# Reshaping a minibinder against Enterococcus coproporphyrinogen III oxidase

The surface that this binder covered on coproporphyrinogen III oxidase from Enterococcus was made mostly of loops, with smaller contributions from helices and strands. It offered a pair of adjacent tyrosines, nonpolar leucine, isoleucine and proline side chains, and asparagines and stretches of backbone available for hydrogen bonding.

Target sequence: MPKHDFTIVPHSEKLTYKDVELKDAVSVDDALILYLLDSLQWVESSWNDIFKKNIGINYYGVTFFVGEEITHLKSILESWVSLFKNAPNEFTMQKAIYPEEPFFKENILKELLSVIKLCDTALLENNVLVHYGI

Starting sequence of the 71-residue minibinder: MINFEKLTRFQKILFIVFIAFDLLKDRKEKKELREDLQNVDPGNKEDRKIILKALQKFYPDLPEEFVEVFQ

This is the structural model for those sequences.
């Protein structure tokens, strides 16, 4: 199952994808990322280089979120947490590579809340939230 | 389990790229493929050519059935 990794790195004006190490990363299933993808494309970000501004998730590369971008991402993820609380305990995600594979609500909520916790930590420490693509 | 013919084009692209990564056993080759794809949106039609070119670097004999997915 492909996964995306989220972590935090110190802020640097010269930060690039080459500086990222996945220490203490939170992994999120690709199926979940794909399910959310359209909403994730609403968030301003930087792709591979802290100065290279873009919008949304760099699916195969590295995405940086800073300051208000982290706040916006967190708000979107919180909305998804609220929505998924209404989901069945087990269901399928038709956009995934394996659309017949079952997913469990408890695991989805755990993954989303873990990323939200990273958003909070990055904001508190004034650091960079990193998404590392598959 | 996987019925490739029933997948959407988007799902087919993701599946082919995932298999390509899985079949590359050399960490250096995996890193090179990732770097070739690191600005690609798999949902963007114009980016399909970039994906195909990157895959053909490691898999020059891709079946025509797979090549057609990226058209």

All structures and binding changes described here were computed by a model that judged predicted interfaces, and none was measured.

In the starting complex, the binder's first helix lay against target residues Pro2, Leu34, Tyr59, Tyr60 and Ile97, while the loop before it touched Tyr98 and Pro99. The second helix and the loop after it also met the target's tyrosine pair and reached Tyr17, Asn48, Asn58 and the C terminus. Each variant below introduced one substitution into the working design, meaning the best binder up to that point, and was compared with it.

## Asn39Gly

Replacing binder Asn39 with glycine was predicted to impair binding. The asparagine sat in the loop after the second helix and formed a hydrogen bond with target Asn48. The variant could not be placed reliably on the target, so its contacts were unknown. Glycine has no side chain and makes a backbone more flexible, and either property may have unsettled this loop. Asn39 was kept.

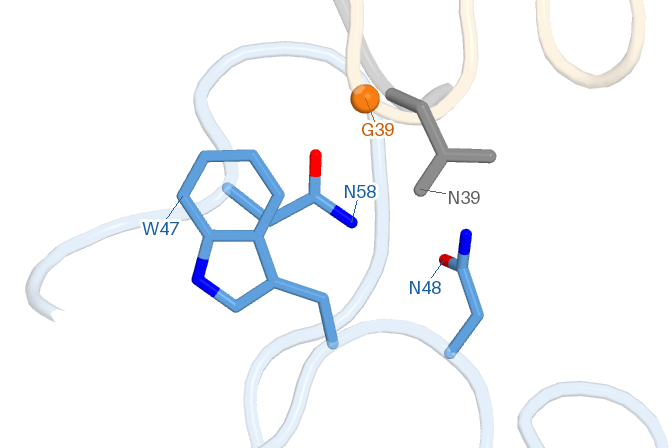
Asn39Gly near target Trp47, Asn48 and Asn58, with the old side chain in gray, the new residue in orange and target residues in blue. Here and below, any dashes link polar atoms that lie close in one sampled model; the discussion ignores those that don't recur across predictions.

## Phe15Tyr

The Phe15Tyr variant ranked lower than the working design. Phe15, in the binder's first helix, had rested against target Ile97, and the model found no convincing arrangement with tyrosine there. Tyrosine adds only a hydroxyl to the ring, but that group is costly to shield from water without a hydrogen-bonding partner, a plausible problem beside isoleucine. The phenylalanine stayed.

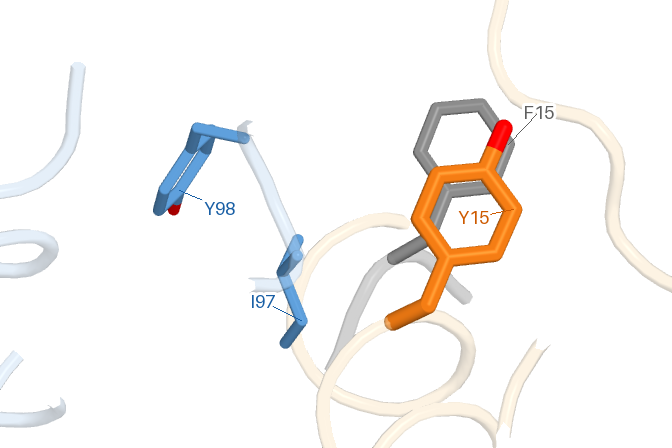
Phe15Tyr with target Ile97 and Tyr98.

## Phe21Tyr

Farther along the first helix, Phe21Tyr was disfavored by the calculation and dropped. Phe21 had made no consistent contact with the target, and the variant's binding mode was uncertain, so the contacts did not explain the loss.

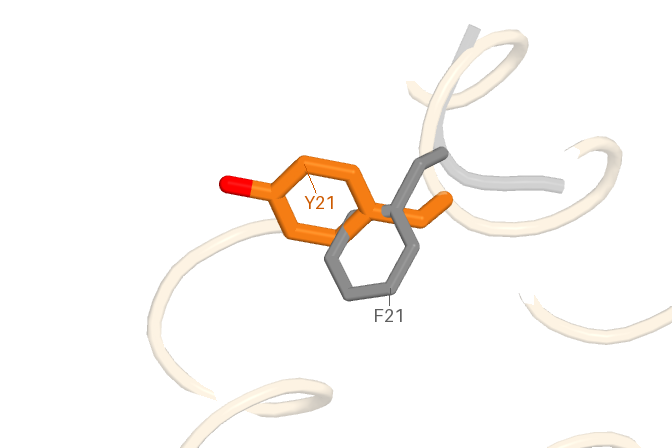
Phe21Tyr, with no target residue close enough to be drawn.

## Asn3Asp

Asn3Asp, in the binder's N-terminal loop, was inferior by the score. The substitution added a negative charge with little change of shape. Asn3 had no lasting partner on the target, and the variant gave no dependable complex, which left the cause unresolved. Asn3 was retained.

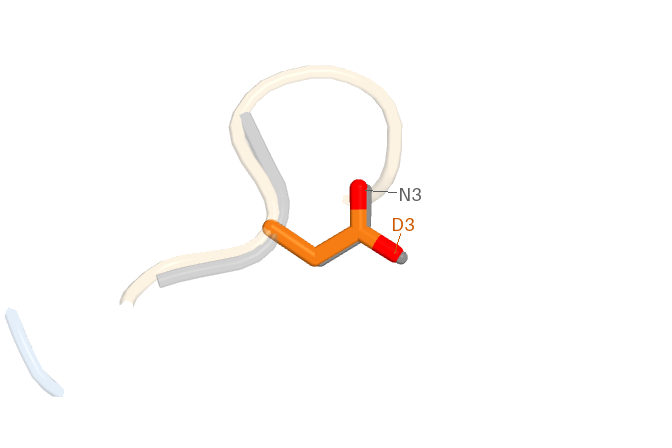
Asn3Asp laid onto the earlier design's pose, with no target residue near enough to show.

## Leu14Ile

Exchanging binder Leu14 for isoleucine brought a predicted loss. From the first helix, the leucine had nestled against target Leu34, Tyr59 and Ile97, bridging segments far apart in the target's sequence. No trustworthy pose emerged for the variant. Isoleucine is equal in size but branches next to the backbone, so the result suggested that shape mattered here as well as nonpolar character. Leucine remained.

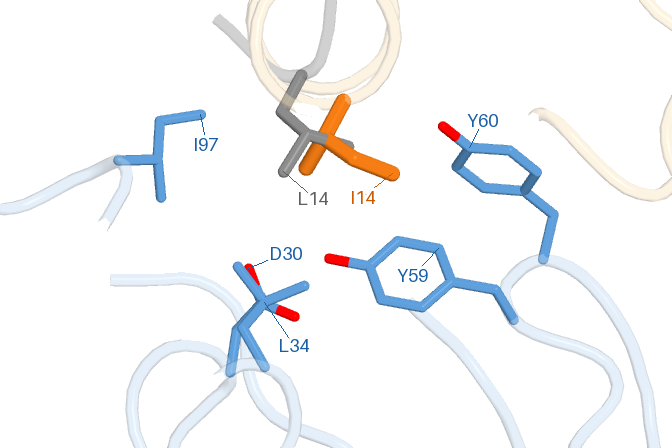
Leu14Ile among target Asp30, Leu34, Tyr59, Tyr60 and Ile97.

## Pro42Val

The Pro42Val variant ranked about level with the working design. In the loop after the binder's second helix, valine lay against target Tyr59 and Tyr60 as proline had, suggesting that another compact nonpolar side chain could serve these rings.

Elsewhere, binder Gln11 gained a hydrogen bond to the backbone of target Lys95 and lost the one to Gln94. Binder Leu7 parted from target Pro99, and binder Phe10 from target Leu34. With no net advantage, the substitution was not adopted.

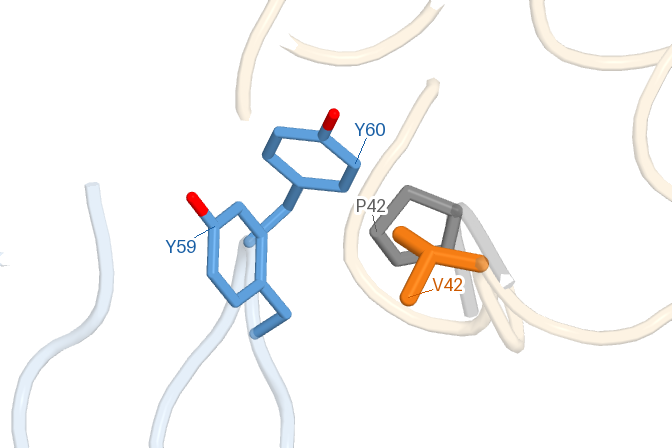
Pro42Val beside target Tyr59 and Tyr60.

## Glu46Lys

Glu46Lys, a charge reversal in the binder's third helix, was predicted to improve binding. Neither residue touched the target steadily, although binder Gln11 gained a hydrogen bond to the backbone of target Lys95, this time with no contacts lost.

The target sequence has more acidic than basic residues, so a more positive binder may have suited it at long range, but no direct contact established that explanation. Lys46 entered the working design.

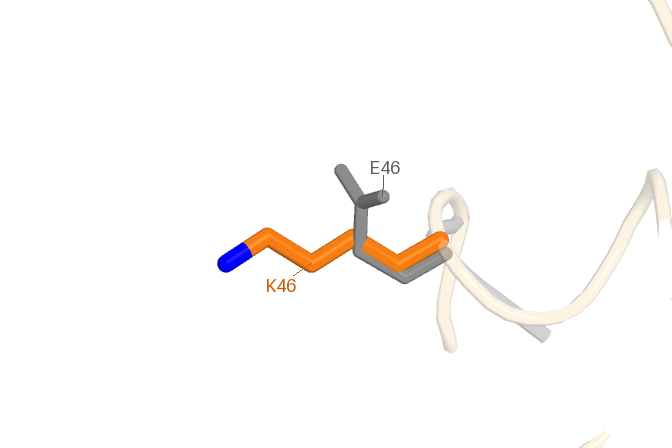
Glu46Lys, with no target residue within drawing distance.

## Ile2Val

Shortening binder Ile2 to valine gave a variant that was superior by the score. Both side chains leaned on target Tyr98 from the binder's N-terminal loop. Valine keeps the branched, nonpolar character of isoleucine with one carbon fewer, which was evidently enough to meet the ring, though the unchanged contact did not reveal why it was preferred. Val2 was carried forward with Lys46.

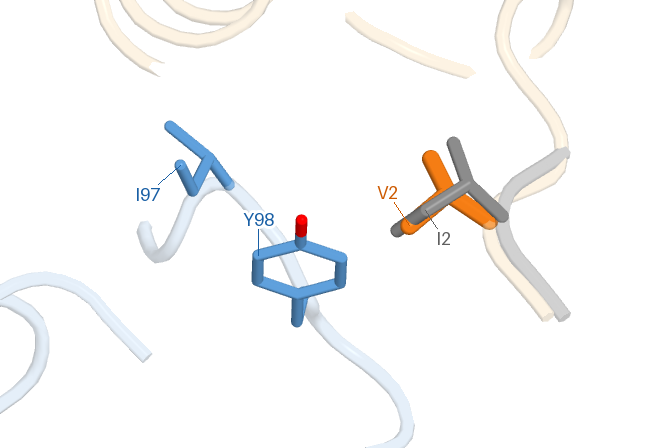
Ile2Val next to target Ile97 and Tyr98.

## Gln38Leu

Gln38Leu, in the binder's second helix, produced a predicted gain. Glutamine had lain against target Tyr17 and Asn48, while its backbone formed hydrogen bonds with target Asn48 and Asn58. Leucine gave up the packing against Asn48 but preserved the Tyr17 contact and the backbone bonds.

Because those bonds did not use glutamine's side-chain amide, the side chain could change without sacrificing them. Leucine probably made a better neighbor for the aromatic ring, being less costly to withdraw from water. Leu38 joined Val2 and Lys46 in the working design.

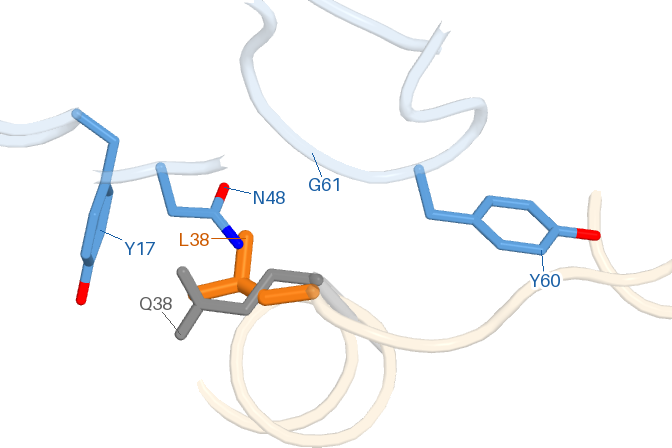
Gln38Leu with target Tyr17, Asn48, Tyr60 and Gly61.

## Gln11Asn

The Gln11Asn variant ranked far lower than the working design. Gln11 had reached from the binder's first helix to hydrogen-bond with the backbone of target Gln94, Lys95 and Ala96, also resting against Lys95. With asparagine, the model could not settle on a complex.

Asparagine carries the same amide on a chain one carbon shorter. Hydrogen bonds depend closely on distance and angle, so the shorter reach was a likely cause. Gln11 was kept.

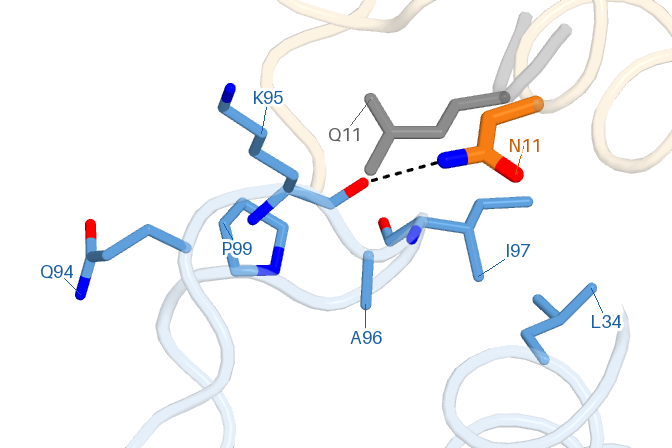
Gln11Asn near target Leu34, Gln94, Lys95, Ala96, Ile97 and Pro99.

## Glu35Val

Glu35Val, in the binder's second helix, was strongly disfavored by the calculation. In the working design, Glu35 both touched target Tyr17 and formed a hydrogen bond with it. The variant's placement was unreliable. Valine's side chain cannot form such a bond and is less suited to a helix, and either drawback could have contributed. The glutamate stayed.

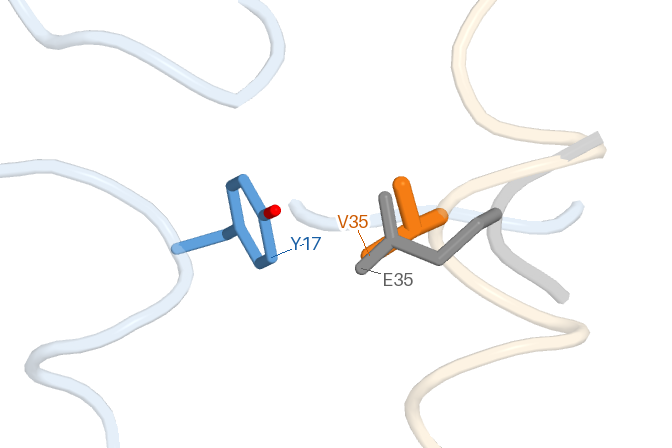
Glu35Val beside target Tyr17.

## Val17Glu

Putting glutamate in place of binder Val17 led to a large predicted loss. This first-helix valine had sat against target Tyr60, a ring also contacted by binder Leu37, Val40 and Pro42. No credible pose was obtained for the variant. A charged group probably fitted poorly in this nonpolar cluster, where it would have had to shed water. The substitution was discarded.

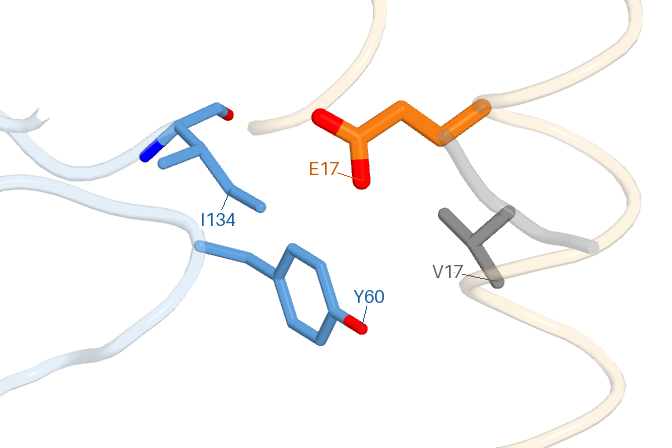
Val17Glu with target Tyr60 and Ile134.

## Leu14Ala

Trimming binder Leu14 to alanine was predicted to impair binding severely. Leucine had spanned target Leu34, Tyr59 and Ile97, whereas the alanine variant had no well-defined position on the target. A lone methyl group would presumably have left much of the space between those residues unfilled. The working design was unchanged.

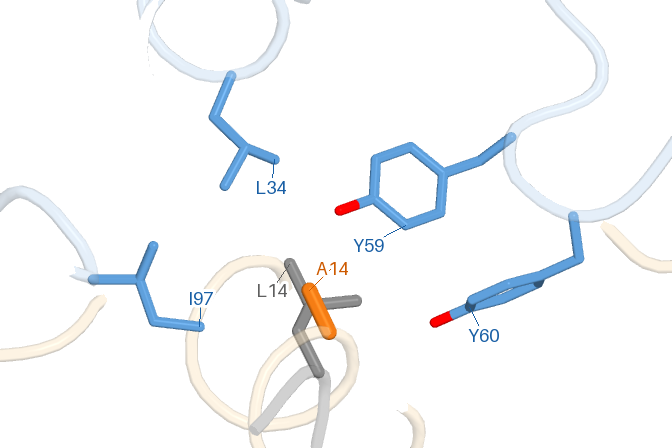
Leu14Ala among target Leu34, Tyr59, Tyr60 and Ile97.

## Leu14Arg

Leu14Arg was far inferior by the score and was also set aside. The modelled complex was too uncertain to show what became of leucine's contacts with target Leu34, Tyr59 and Ile97. Arginine is longer and ends in a charged group, so it probably matched neither the shape nor the largely nonpolar chemistry of this site.

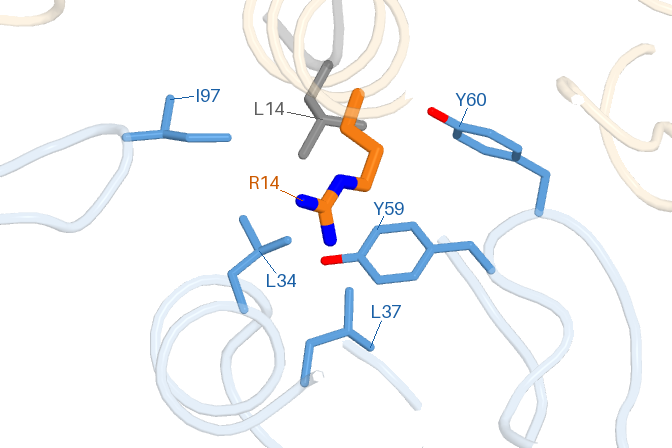
Leu14Arg with target Leu34, Leu37, Tyr59, Tyr60 and Ile97.

## Leu14Val

The Leu14Val variant ranked far below the working design. Valine still met target Tyr59 and Ile97 but no longer reached target Leu34. A new contact between binder Phe10 and target Leu37 evidently did not compensate.

Together with the isoleucine, alanine and arginine variants, this suggested that the site called for a nonpolar side chain with leucine's particular length and branching. Leu14 was retained.

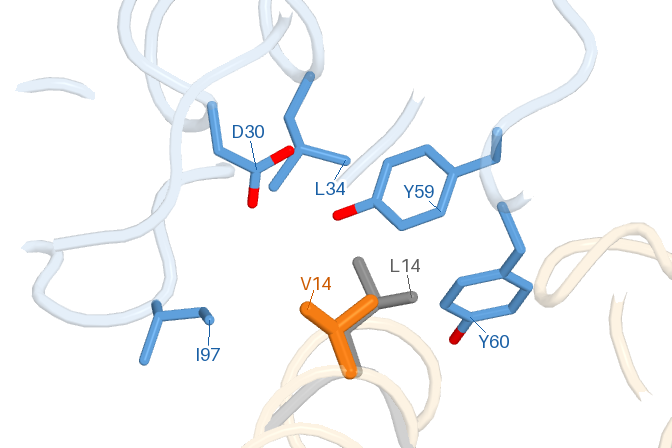
Leu14Val near target Asp30, Leu34, Tyr59, Tyr60 and Ile97.

## Arg34Gln

Arg34Gln, in the binder's second helix, caused a large predicted loss. Arginine had formed hydrogen bonds with the backbone of target Tyr60 and Ile134 and had lain against Tyr132. Glutamine only grazed Ile134.

The shorter side chain apparently could not bridge these parts of the target. Since Ile134 ends the target chain shown, arginine's positive charge may also have complemented the terminal carboxylate. Arg34 stayed.

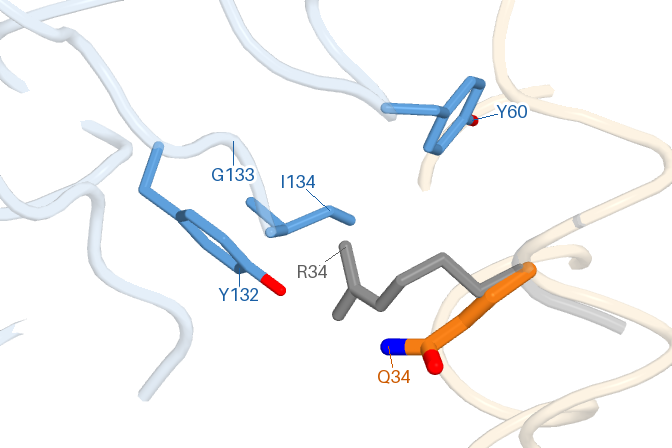
Arg34Gln with target Tyr60, Tyr132, Gly133 and Ile134.

## Pro42Phe

Replacing binder Pro42 with phenylalanine was heavily disfavored by the calculation. Proline had rested on target Tyr59 and Tyr60, and the variant could not be positioned with confidence. Valine had been tolerated here in an earlier working design, so the bulk of phenylalanine was a likelier cause than the loss of proline's rigidity. Proline was kept.

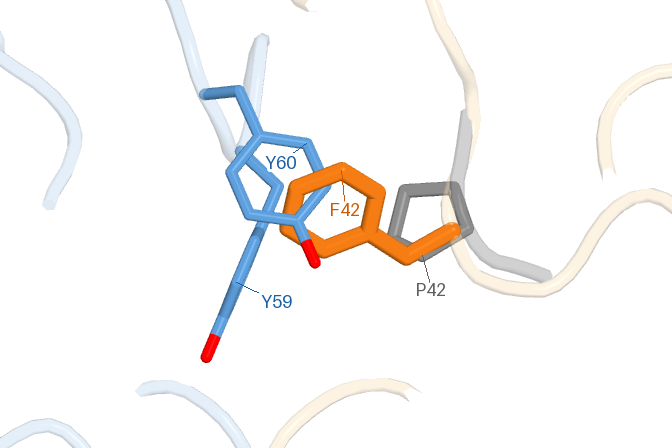
Pro42Phe laid onto the earlier design's pose, beside target Tyr59 and Tyr60.

## The design with Ile2Val, Gln38Leu and Glu46Lys

The best design overall combined Ile2Val, Gln38Leu and Glu46Lys. It ranked far higher than the starting design, and its interface was predicted with confidence.

Final sequence: MVNFEKLTRFQKILFIVFIAFDLLKDRKEKKELREDLLNVDPGNKKDRKIILKALQKFYPDLPEEFVEVFQ

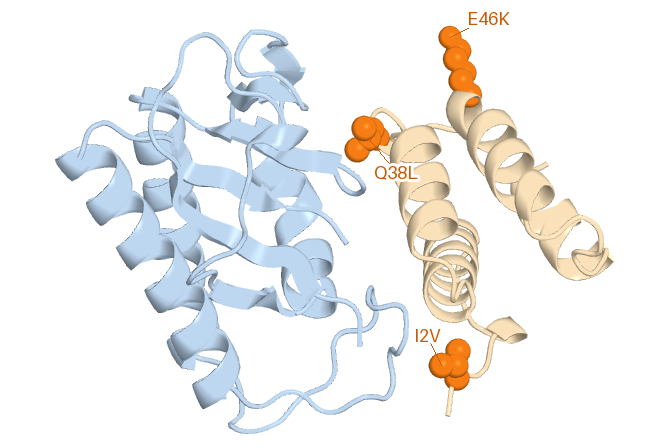
The whole final complex, with the target in pale blue, the binder in pale orange and the side chains that differ from the start as orange spheres.

## What the predictions favored against this target

On the binder's first helix, the predictions favored leucine at position 14 to span target Leu34, Tyr59 and Ile97, phenylalanine at 15 against target Ile97 and Tyr98, and a small nonpolar residue at 17 against target Tyr60. Binder Leu7, Phe10, Phe18, Leu37 and Val40 extended the nonpolar surface, although they were never varied.

The favored polar contacts came from glutamine at binder position 11 for the target backbone from Gln94 to Ala96, arginine at 34 for the backbone of target Tyr60 and Ile134, glutamate at 35 for target Tyr17, and asparagine at 39 for target Asn48. The predicted gains came from valine at 2 beside target Tyr98, leucine at 38 beside target Tyr17, and lysine at 46, which had no steady partner. Position 42 accepted a compact proline or valine.

The calculation argued against shortening the side chains that formed hydrogen bonds, shrinking or rebranching binder Leu14, placing charge at 14 or 17, and putting a bulky ring at 42. It also disfavored tyrosine at 15 or 21 and aspartate at 3. Overall, it favored closely fitted nonpolar side chains on the target's hydrophobic patches, flanked by polar side chains long enough to reach their partners.